# Reading an interface one mutation at a time: a minibinder against a HAD domain-containing protein

The target is a HAD domain-containing protein from Piscinibacter, shown here as a sequence that may be only one of its domains. The site poses a mixed chemical problem. A strand with V21, F22 and I23 offers greasy side chains and backbone hydrogen bonds, F35, P150 and F151 add more nonpolar surface, and charged residues (E19, D24, R27, R32, D132, E135) sit among them. A binder must cover the first kind without mishandling the second.

Structures and outcomes alike are computed, not measured: a structure prediction model's view of the interface is the only evidence for what each mutation does.

Target sequence: MDDAPDILYLDFDGVLHPESVFIDAHRGIHLRGAFGRRLFENARVLIDELEPYPSLRLVLSTSWVRVLGYDRARGRLPHELQQRCIGATFHSRHHRTGKEDGVRPFPTALRGEEVLADVGRRRPRRWLAVDDTDEGWPQDARNNLILTHPFSGISASGVLERLHLALRRFS

Starting binder, 82 residues: MKKKKEYPLFRPKSAILITKKQIKMIDEGKLNLEEVEESLGFVEDVYNFVGDDEEDKKELLELIELLKEKKKEVKEKEKENQ

In silico complex, binder last:
Amino acid sequence: MDDAPDILYLDFDGVLHPESVFIDAHRGIHLRGAFGRRLFENARVLIDELEPYPSLRLVLSTSWVRVLGYDRARGRLPHELQQRCIGATFHSRHHRTGKEDGVRPFPTALRGEEVLADVGRRRPRRWLAVDDTDEGWPQDARNNLILTHPFSGISASGVLERLHLALRRFS
Amino acid sequence: MKKKKEYPLFRPKSAILITKKQIKMIDEGKLNLEEVEESLGFVEDVYNFVGDDEEDKKELLELIELLKEKKKEVKEKEKENQ
Repeated sequence: MDDAPDILYLDFDGVLHPESVFIDAHRGIHLRGAFGRRLFENARVLIDELEPYPSLRLVLSTSWVRVLGYDRARGRLPHELQQRCIGATFHSRHHRTGKEDGVRPFPTALRGEEVLADVGRRRPRRWLAVDDTDEGWPQDARNNLILTHPFSGISASGVLERLHLALRRFS
Repeated sequence: MKKKKEYPLFRPKSAILITKKQIKMIDEGKLNLEEVEESLGFVEDVYNFVGDDEEDKKELLELIELLKEKKKEVKEKEKENQ
């Protein structure tokens, strides 16, 4: 019997808070142009939406994994979301080391390509992705993408409604 | 003193959408002069990180010019309240 998991691929920036995230050596990861918005402000909204689906697992599809590593990126989430996490789309045994100035190149793969590669590896039974970009998403996979607005994330009423309905695939 | 700077974790197309939302907030009277200046600084900094996508560069420049106009309008409104 094959019990492949149900998976939600979760980005942070432009989903759980505004996309306008910067990093520097002193402040670490922080928001700009957000006018009182806070990192992870939408995490409670997601927790509540996922409550009906206790078997649903998360795979992180966020640049935070590249920048901080999986354990630290996962650790920034509320406990309720951490408990669902089973991994990330970005996976590197060899972190960049040495005398870097905190500047990191963009990944060479597009977001949709990273997600679909992970789907091929994990072979989930059913899956969905939540992200503020559709780059690298082929047309035949667009039904698995909940595209957010990079400022409002999942809290925009049109986006939240679409997420709510799409999550029913995990019933 | 360090001369290092912060670096964005997002792509220029995302910044375009964020800035359009900020402009809507300005038009609704929700941002003061300091917040408008923050919006302008944000999009100017993104413009400096844009690679070779000419369409993104053009759109960012248009938003920069629009924000400069919005800044003038907000500044004049603050003078009227003196």

In the starting model, the binder's loop residues E6 to R11 run along the target strand, while helix 1 and helix 2 cover the surface around F35, F151 and R32. This design is the first reference. Each step mutates the current reference, which is replaced only when the prediction improves.

## Step 1: Y7W

Y7 sits in the binder's loop, where its backbone hydrogen-bonds with the backbone of target I23 and its side chain rests against the same residue. Can a larger aromatic ring do more here?

Result: The modelled interaction is essentially unchanged, and the reference stays. W7 keeps the backbone pairing but loses the side-chain contact with I23. The backbone pairing probably matters more here than the ring.

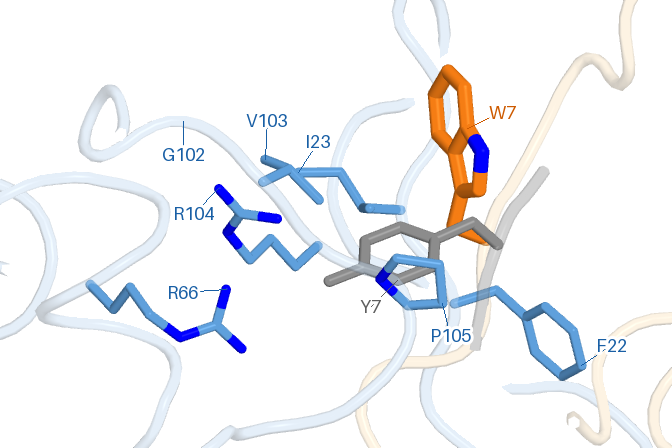
Y7W, with the old side chain in gray, the new one in orange and target residues, including F22, I23 and P105, in blue. Each close-up shows one of several predicted models, with close polar atoms joined by dashes; a bond that most other predictions lack is treated as absent in the text.

## Step 2: D45W

D45, on helix 2, forms a salt bridge with target R32. What happens when a small acid becomes a large, uncharged aromatic?

Result: The predicted interaction gets much weaker, so the reference stays. The model cannot place this variant with any confidence, so there are no new contacts to read. Either the lost charge or the added bulk could be to blame.

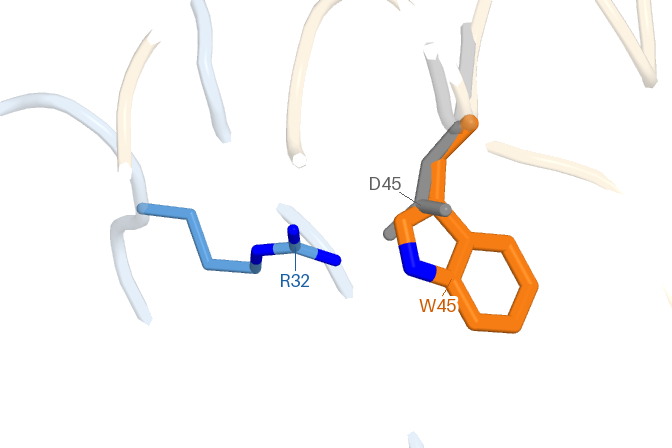
D45W laid onto the earlier design's pose, with target R32.

## Step 3: E38G/F42I

Both residues are on helix 2. The E38 side chain hydrogen-bonds to the backbone of target G33 and lies against F35; F42 covers S20 and F22. Does the interface need both side chains?

Result: The prediction barely moves, and the reference stays. G38 has no steady contact with the target, while I42 still covers F22 and now reaches R32. Isoleucine is also nonpolar, which may help to keep F22 covered, but the pair cannot be separated.

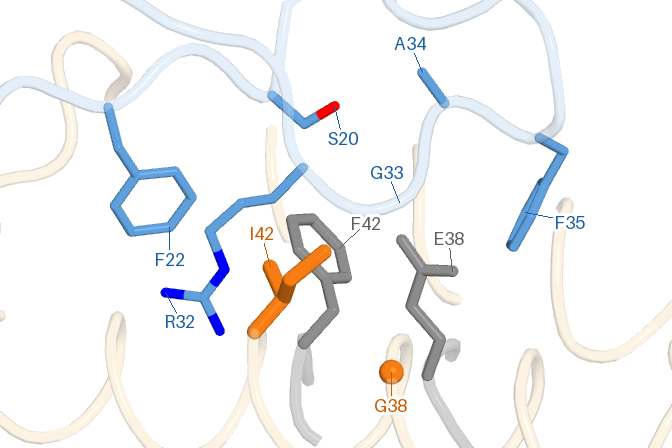
E38G and F42I, with target residues including F22, R32, G33 and F35.

## Step 4: D45V

Position 45 again, with its salt bridge to target R32. This time the acid gives way to a small nonpolar residue. Is the charge essential?

Result: There is no real change in the modelled interaction, and the reference stays. V45 gives up the salt bridge and touches F22 instead. Set beside D45W, this suggests that tryptophan's bulk, more than the missing charge, is the trouble there.

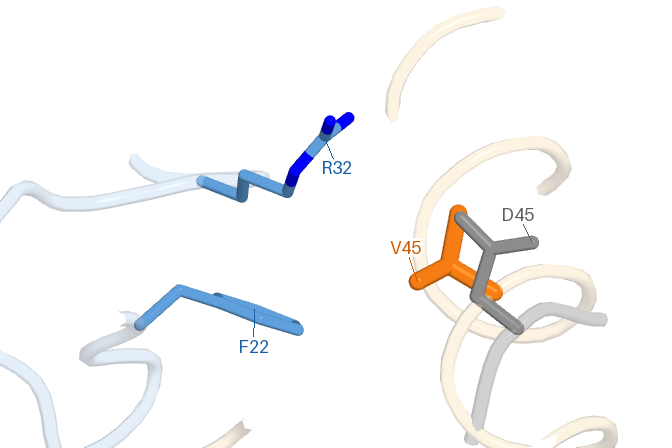
D45V, with target residues F22 and R32.

## Step 5: K21E

K21 lies on helix 1 against target F151. The mutation reverses its charge. Does that matter to an aromatic neighbor?

Result: The modelled interaction gets stronger, and K21E joins the reference. E21 still touches F151, and no other contact changes, so the contacts do not explain the gain.

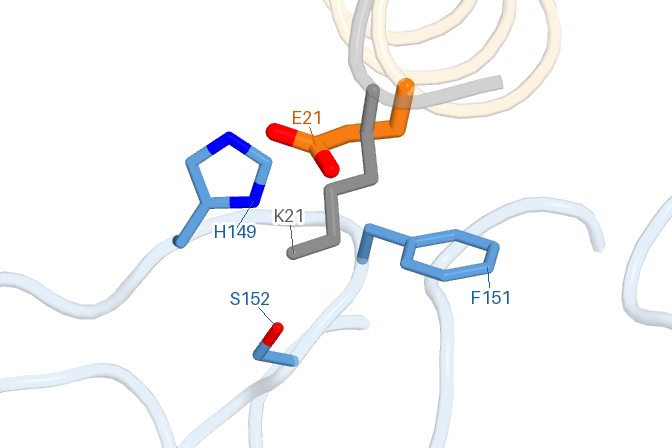
K21E, with target residues H149, F151 and S152.

## Step 6: I18F/Q22H

Two helix 1 residues change together. I18 covers target E19, S20 and F151. The Q22 side chain hydrogen-bonds to the backbone of G33 and touches F35. Do two rings suit this patch?

Result: The predicted interaction strengthens, and both mutations are carried forward. F18 spreads over P18, E19, S20, P150 and F151. H22 keeps its hydrogen bond and adds contacts with G33 and F151, although R11 loses its salt bridge with E135. Aromatic side chains plausibly suit the nonpolar surface, but this step cannot say which mutation helps.

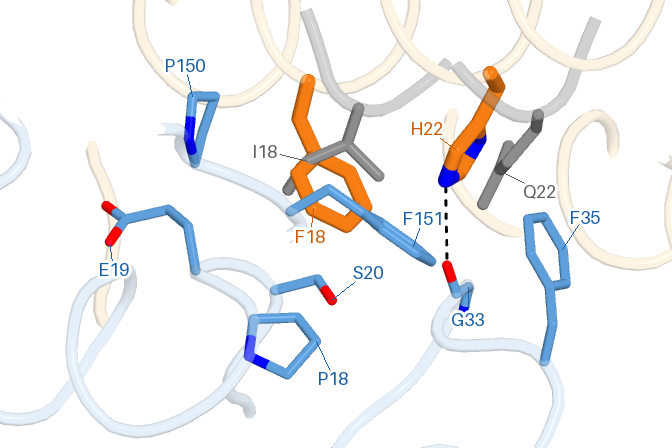
I18F and Q22H, with target residues including E19, G33, F35, P150 and F151.

## Step 7: P8V

P8 is a loop residue resting against target F22. Valine is also small and nonpolar. Is it an equal trade?

Result: It is not: the modelled interaction becomes much weaker, and the reference stays. V8 still touches F22, but neighboring E6 loses its contact with F22, its hydrogen bond to H30 and its salt bridge with R32. Proline's ring restrains the backbone, so losing that rigidity may disturb the loop.

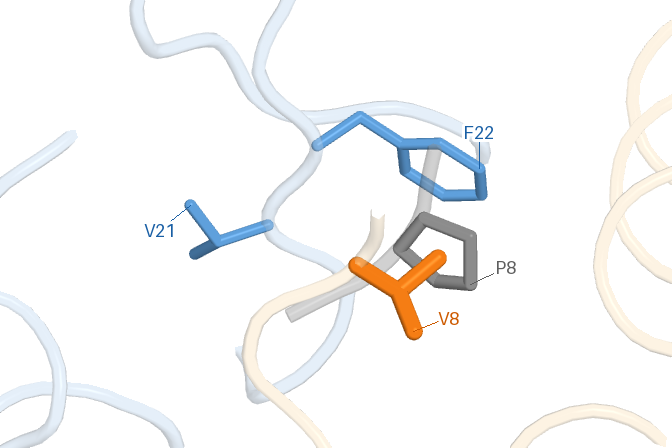
P8V, with target residues V21 and F22.

## Step 8: F10Y/V46T

F10, in the loop, covers target E19, S20, V21 and F22. V46, on helix 2, only grazes F22. Both mutations add a hydroxyl. Can this region take more polarity?

Result: The prediction weakens, and the reference stays. Y10 keeps all four contacts, while T46 has no steady one. A hydroxyl may sit poorly beside nonpolar surface, but the two mutations are not separated.

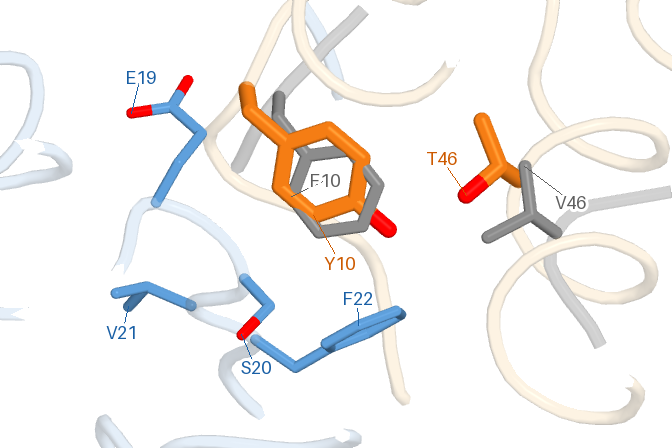
F10Y and V46T, with target residues E19, S20, V21 and F22.

## Step 9: F10V

F10 still covers E19, S20, V21 and F22. Valine keeps the nonpolar character but removes the ring. Is the lost coverage costly?

Result: The modelled interaction gets stronger, and V10 enters the reference. Its side chain touches only E19, yet its backbone now hydrogen-bonds with the backbone of V21. A smaller side chain may let the loop sit closer to the strand.

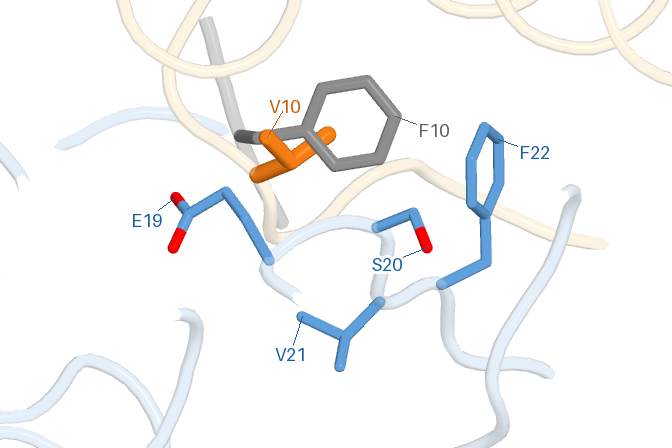
F10V, with target residues E19, S20, V21 and F22.

## Step 10: P8F

In the current reference, P8 touches target F22 and F106. Would a large aromatic find more to hold?

Result: The predicted interaction is much weaker, and the reference stays. F8 reaches V21 and F22, but E6 loses its contacts with D24 and H30, including a hydrogen bond to H30. As with valine, the loss of proline's rigidity is a plausible cause.

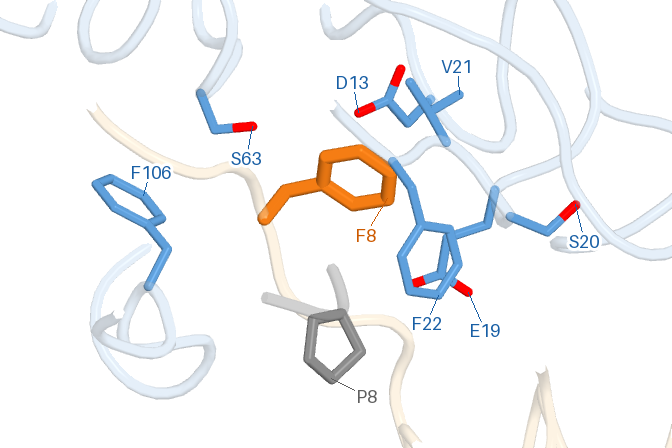
P8F, with the old binder laid onto the new pose and target residues including V21, F22 and F106.

## Step 11: P8R

The same proline, beside F22 and F106, now becomes a long, positively charged residue. Can arginine work where P8 sits?

Result: Again the modelled interaction becomes much weaker, and the reference stays. R8 touches F22, but the backbone pairing between V10 and V21 disappears, as does L9's contact with I23. This too fits a loop that relies on proline's restraint.

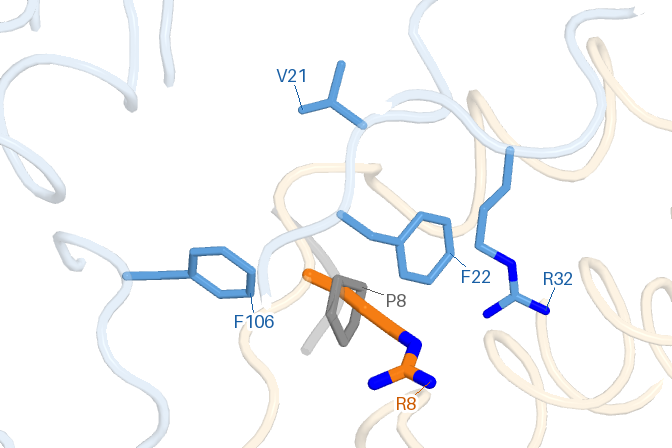
P8R, with target residues V21, F22, R32 and F106.

## Step 12: F18I

F18, on helix 1, touches target P18, E19, S20, G33, P150 and F151. The mutation restores the isoleucine of the starting design while H22 stays. Is the ring needed?

Result: The prediction improves, and I18 enters the reference. It keeps E19, S20, P150 and F151, and R11 gains a salt bridge and a backbone hydrogen bond to E19. The less bulky side chain may fit better. It also hints that Q22H, not I18F, brought the earlier gain, though position 10 has changed since.

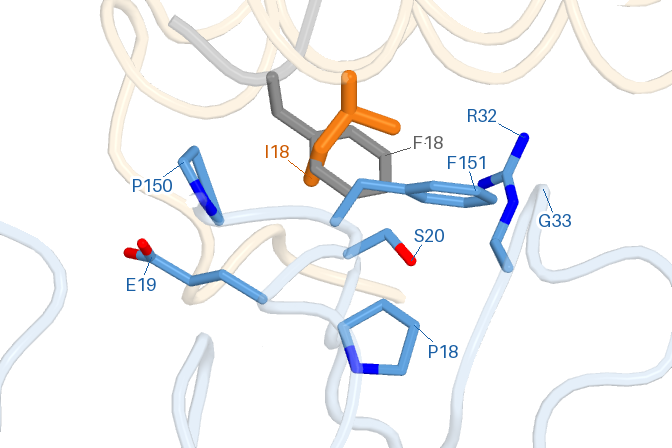
F18I, with target residues including P18, E19, G33, P150 and F151.

## Step 13: V10F

V10 touches E19 and S20, and its backbone pairs with that of V21. Does phenylalanine do better now that its surroundings have changed?

Result: The modelled interaction weakens, and the reference stays. F10 regains V21 and F22, but the backbone pairing with V21 is lost, along with R11's backbone hydrogen bond to E19. Wider side-chain coverage apparently does not repay those losses.

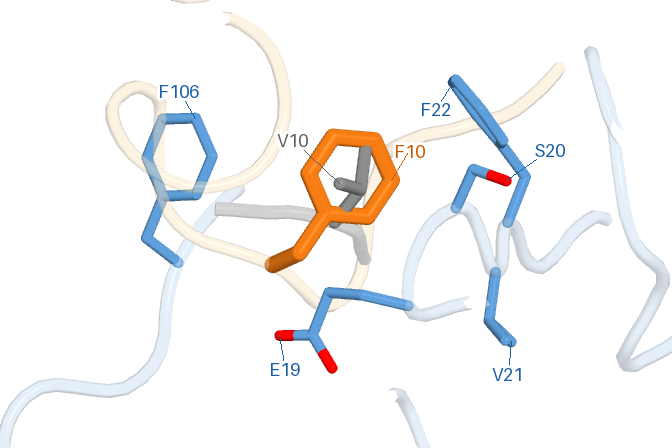
V10F, with target residues E19, S20, V21, F22 and F106.

## Step 14: E38D

On helix 2, E38 now forms a salt bridge with R32, hydrogen-bonds to the backbone of G33 and touches F35. Aspartate keeps the charge on a shorter side chain. Is the reach important?

Result: The prediction stays about level, and so does the reference. D38 keeps only F35, probably because it is too short for the rest. Those polar contacts seem to add little to the prediction.

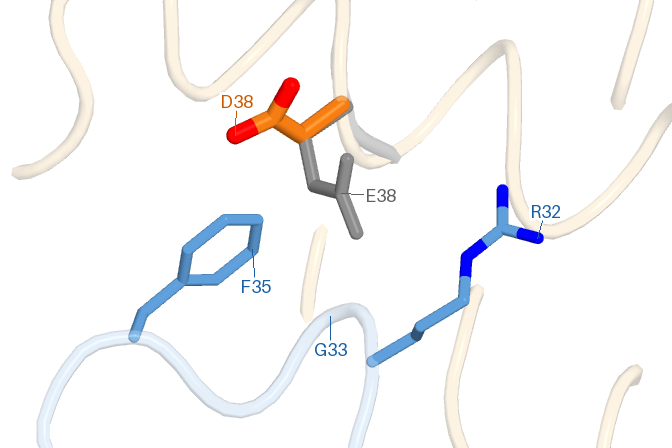
E38D, with target residues R32, G33 and F35.

## Step 15: P8E/G41R

P8 touches F22 from the loop. G41, on helix 2, makes a hydrogen bond from its backbone to R32. Both become charged. How does the site respond?

Result: The modelled interaction weakens, and the reference stays. E8 still touches F22, R41 has only a marginal contact with R32, and E38 loses its hydrogen bond to G33. R41 brings positive charge near R32, and P8 has tolerated no replacement so far, so either mutation could contribute.

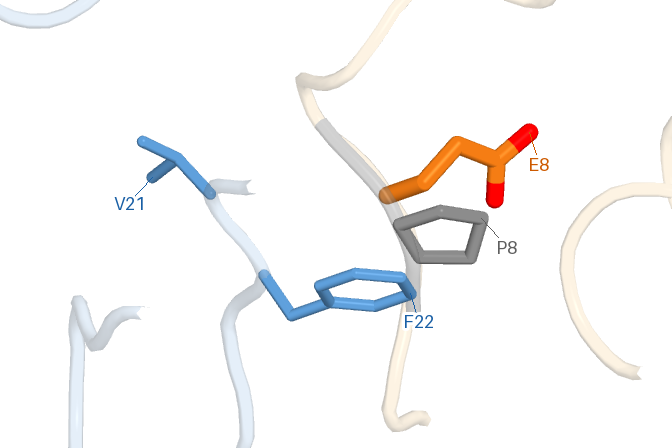
P8E, with target residues V21 and F22.

## Step 16: S39L/F42A

Both residues are on helix 2: S39 touches F35, and F42 covers S20 and F22. One side chain grows while the other shrinks. Do they balance?

Result: The predicted interaction holds steady, and the reference stays. L39 keeps F35, and A42 touches F22 and R32, but M25 loses F35 and F151. Added nonpolar surface at 39 may offset what is removed at 42.

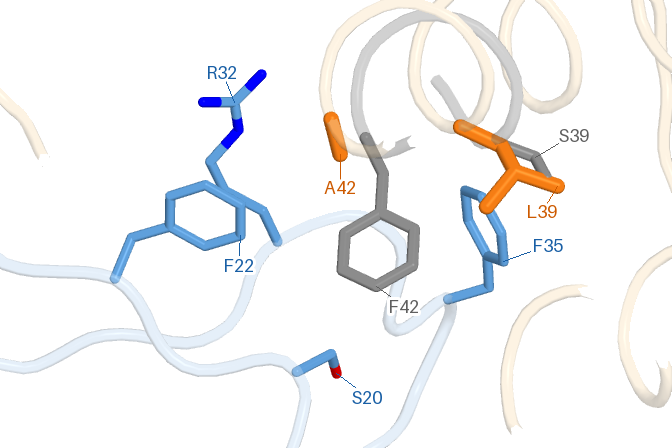
S39L and F42A, with target residues S20, F22, R32 and F35.

## Step 17: S14A/F42M

S14, on helix 1, hydrogen-bonds to E19 and touches E19 and P150; F42 covers S20 and F22. Are the hydroxyl and the ring needed?

Result: Little changes in the prediction, and the reference stays. A14 still touches E19 and P150, and M42 covers F22 and R32. Methionine is nonpolar too, which may be enough beside F22.

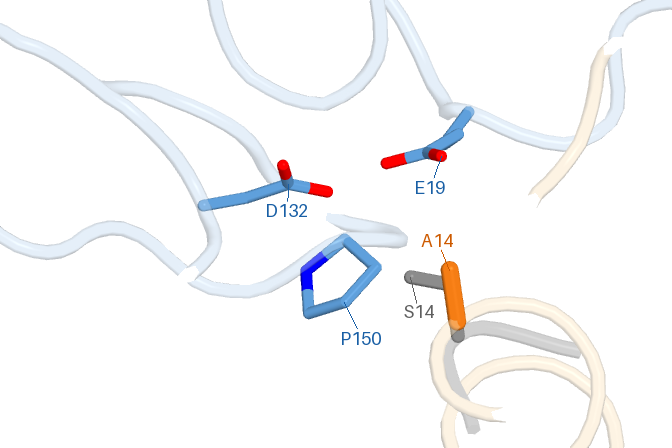
S14A, with target residues E19, D132 and P150.

## Step 18: R11A/F42Y

R11, in the loop, forms salt bridges with E19 and D132, hydrogen-bonds to E19 through its backbone and touches T133. F42 covers S20 and F22. What if the charge goes and the ring gains a hydroxyl?

Result: The modelled interaction weakens, and the reference stays. A11 hardly meets E19, while Y42 keeps S20 and F22 and adds R32. Losing a positive charge beside two acids is a likely cause, though F42Y is not ruled out.

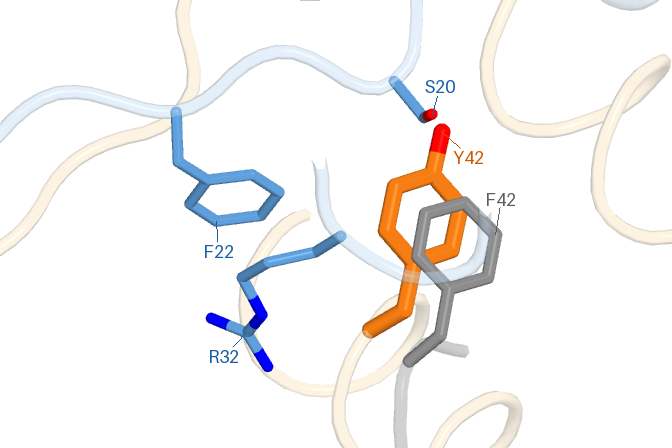
F42Y, with target residues S20, F22 and R32.

## The final design

The best design is the reference left by step 12. It differs from the start by F10V, K21E and Q22H, and its modelled interaction is much stronger than the starting design's.

Final binder: MKKKKEYPLVRPKSAILITKEHIKMIDEGKLNLEEVEESLGFVEDVYNFVGDDEEDKKELLELIELLKEKKKEVKEKEKENQ

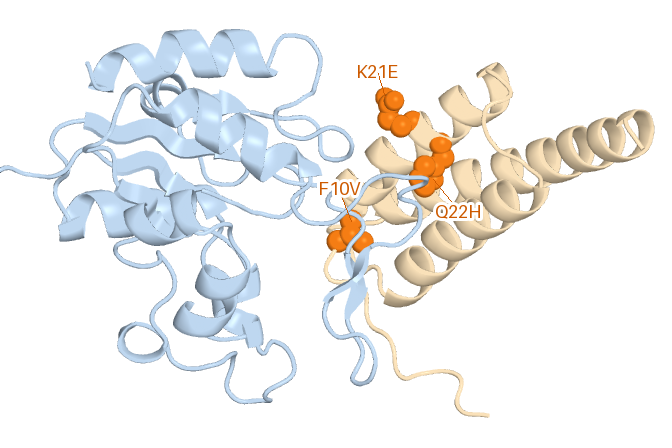
The whole final complex, with the target in pale blue, the binder in pale orange and the side chains that differ from the start as orange spheres.

## What this target wants from a binder

The predictions favor a loop that pairs with the target strand, with L9 and V10 meeting V21 and Y7 meeting I23 through their backbones. Keep P8: valine, phenylalanine and arginine each weaken the prediction greatly, and glutamate does worse too, though alongside G41R. At position 10, choose valine over phenylalanine. R11 suits the acidic E19 and D132, but its value is tested only together with F42Y.

On helix 1, the predictions favor a medium-sized nonpolar residue at 18, facing P150 and F151, and glutamate at 21, for reasons the contacts leave open. Histidine at 22 probably helps near G33 and F35.

Helix 2 is more forgiving. Position 42 accepts several nonpolar side chains beside F22, though each was tried with a partner. E38 can shorten, and D45 can become valine, without much change. Avoid tryptophan at 45, and be wary of adding positive charge near R32. Above all, more contact is not always better: a side chain that covers more of the target can still cost the loop its backbone pairing.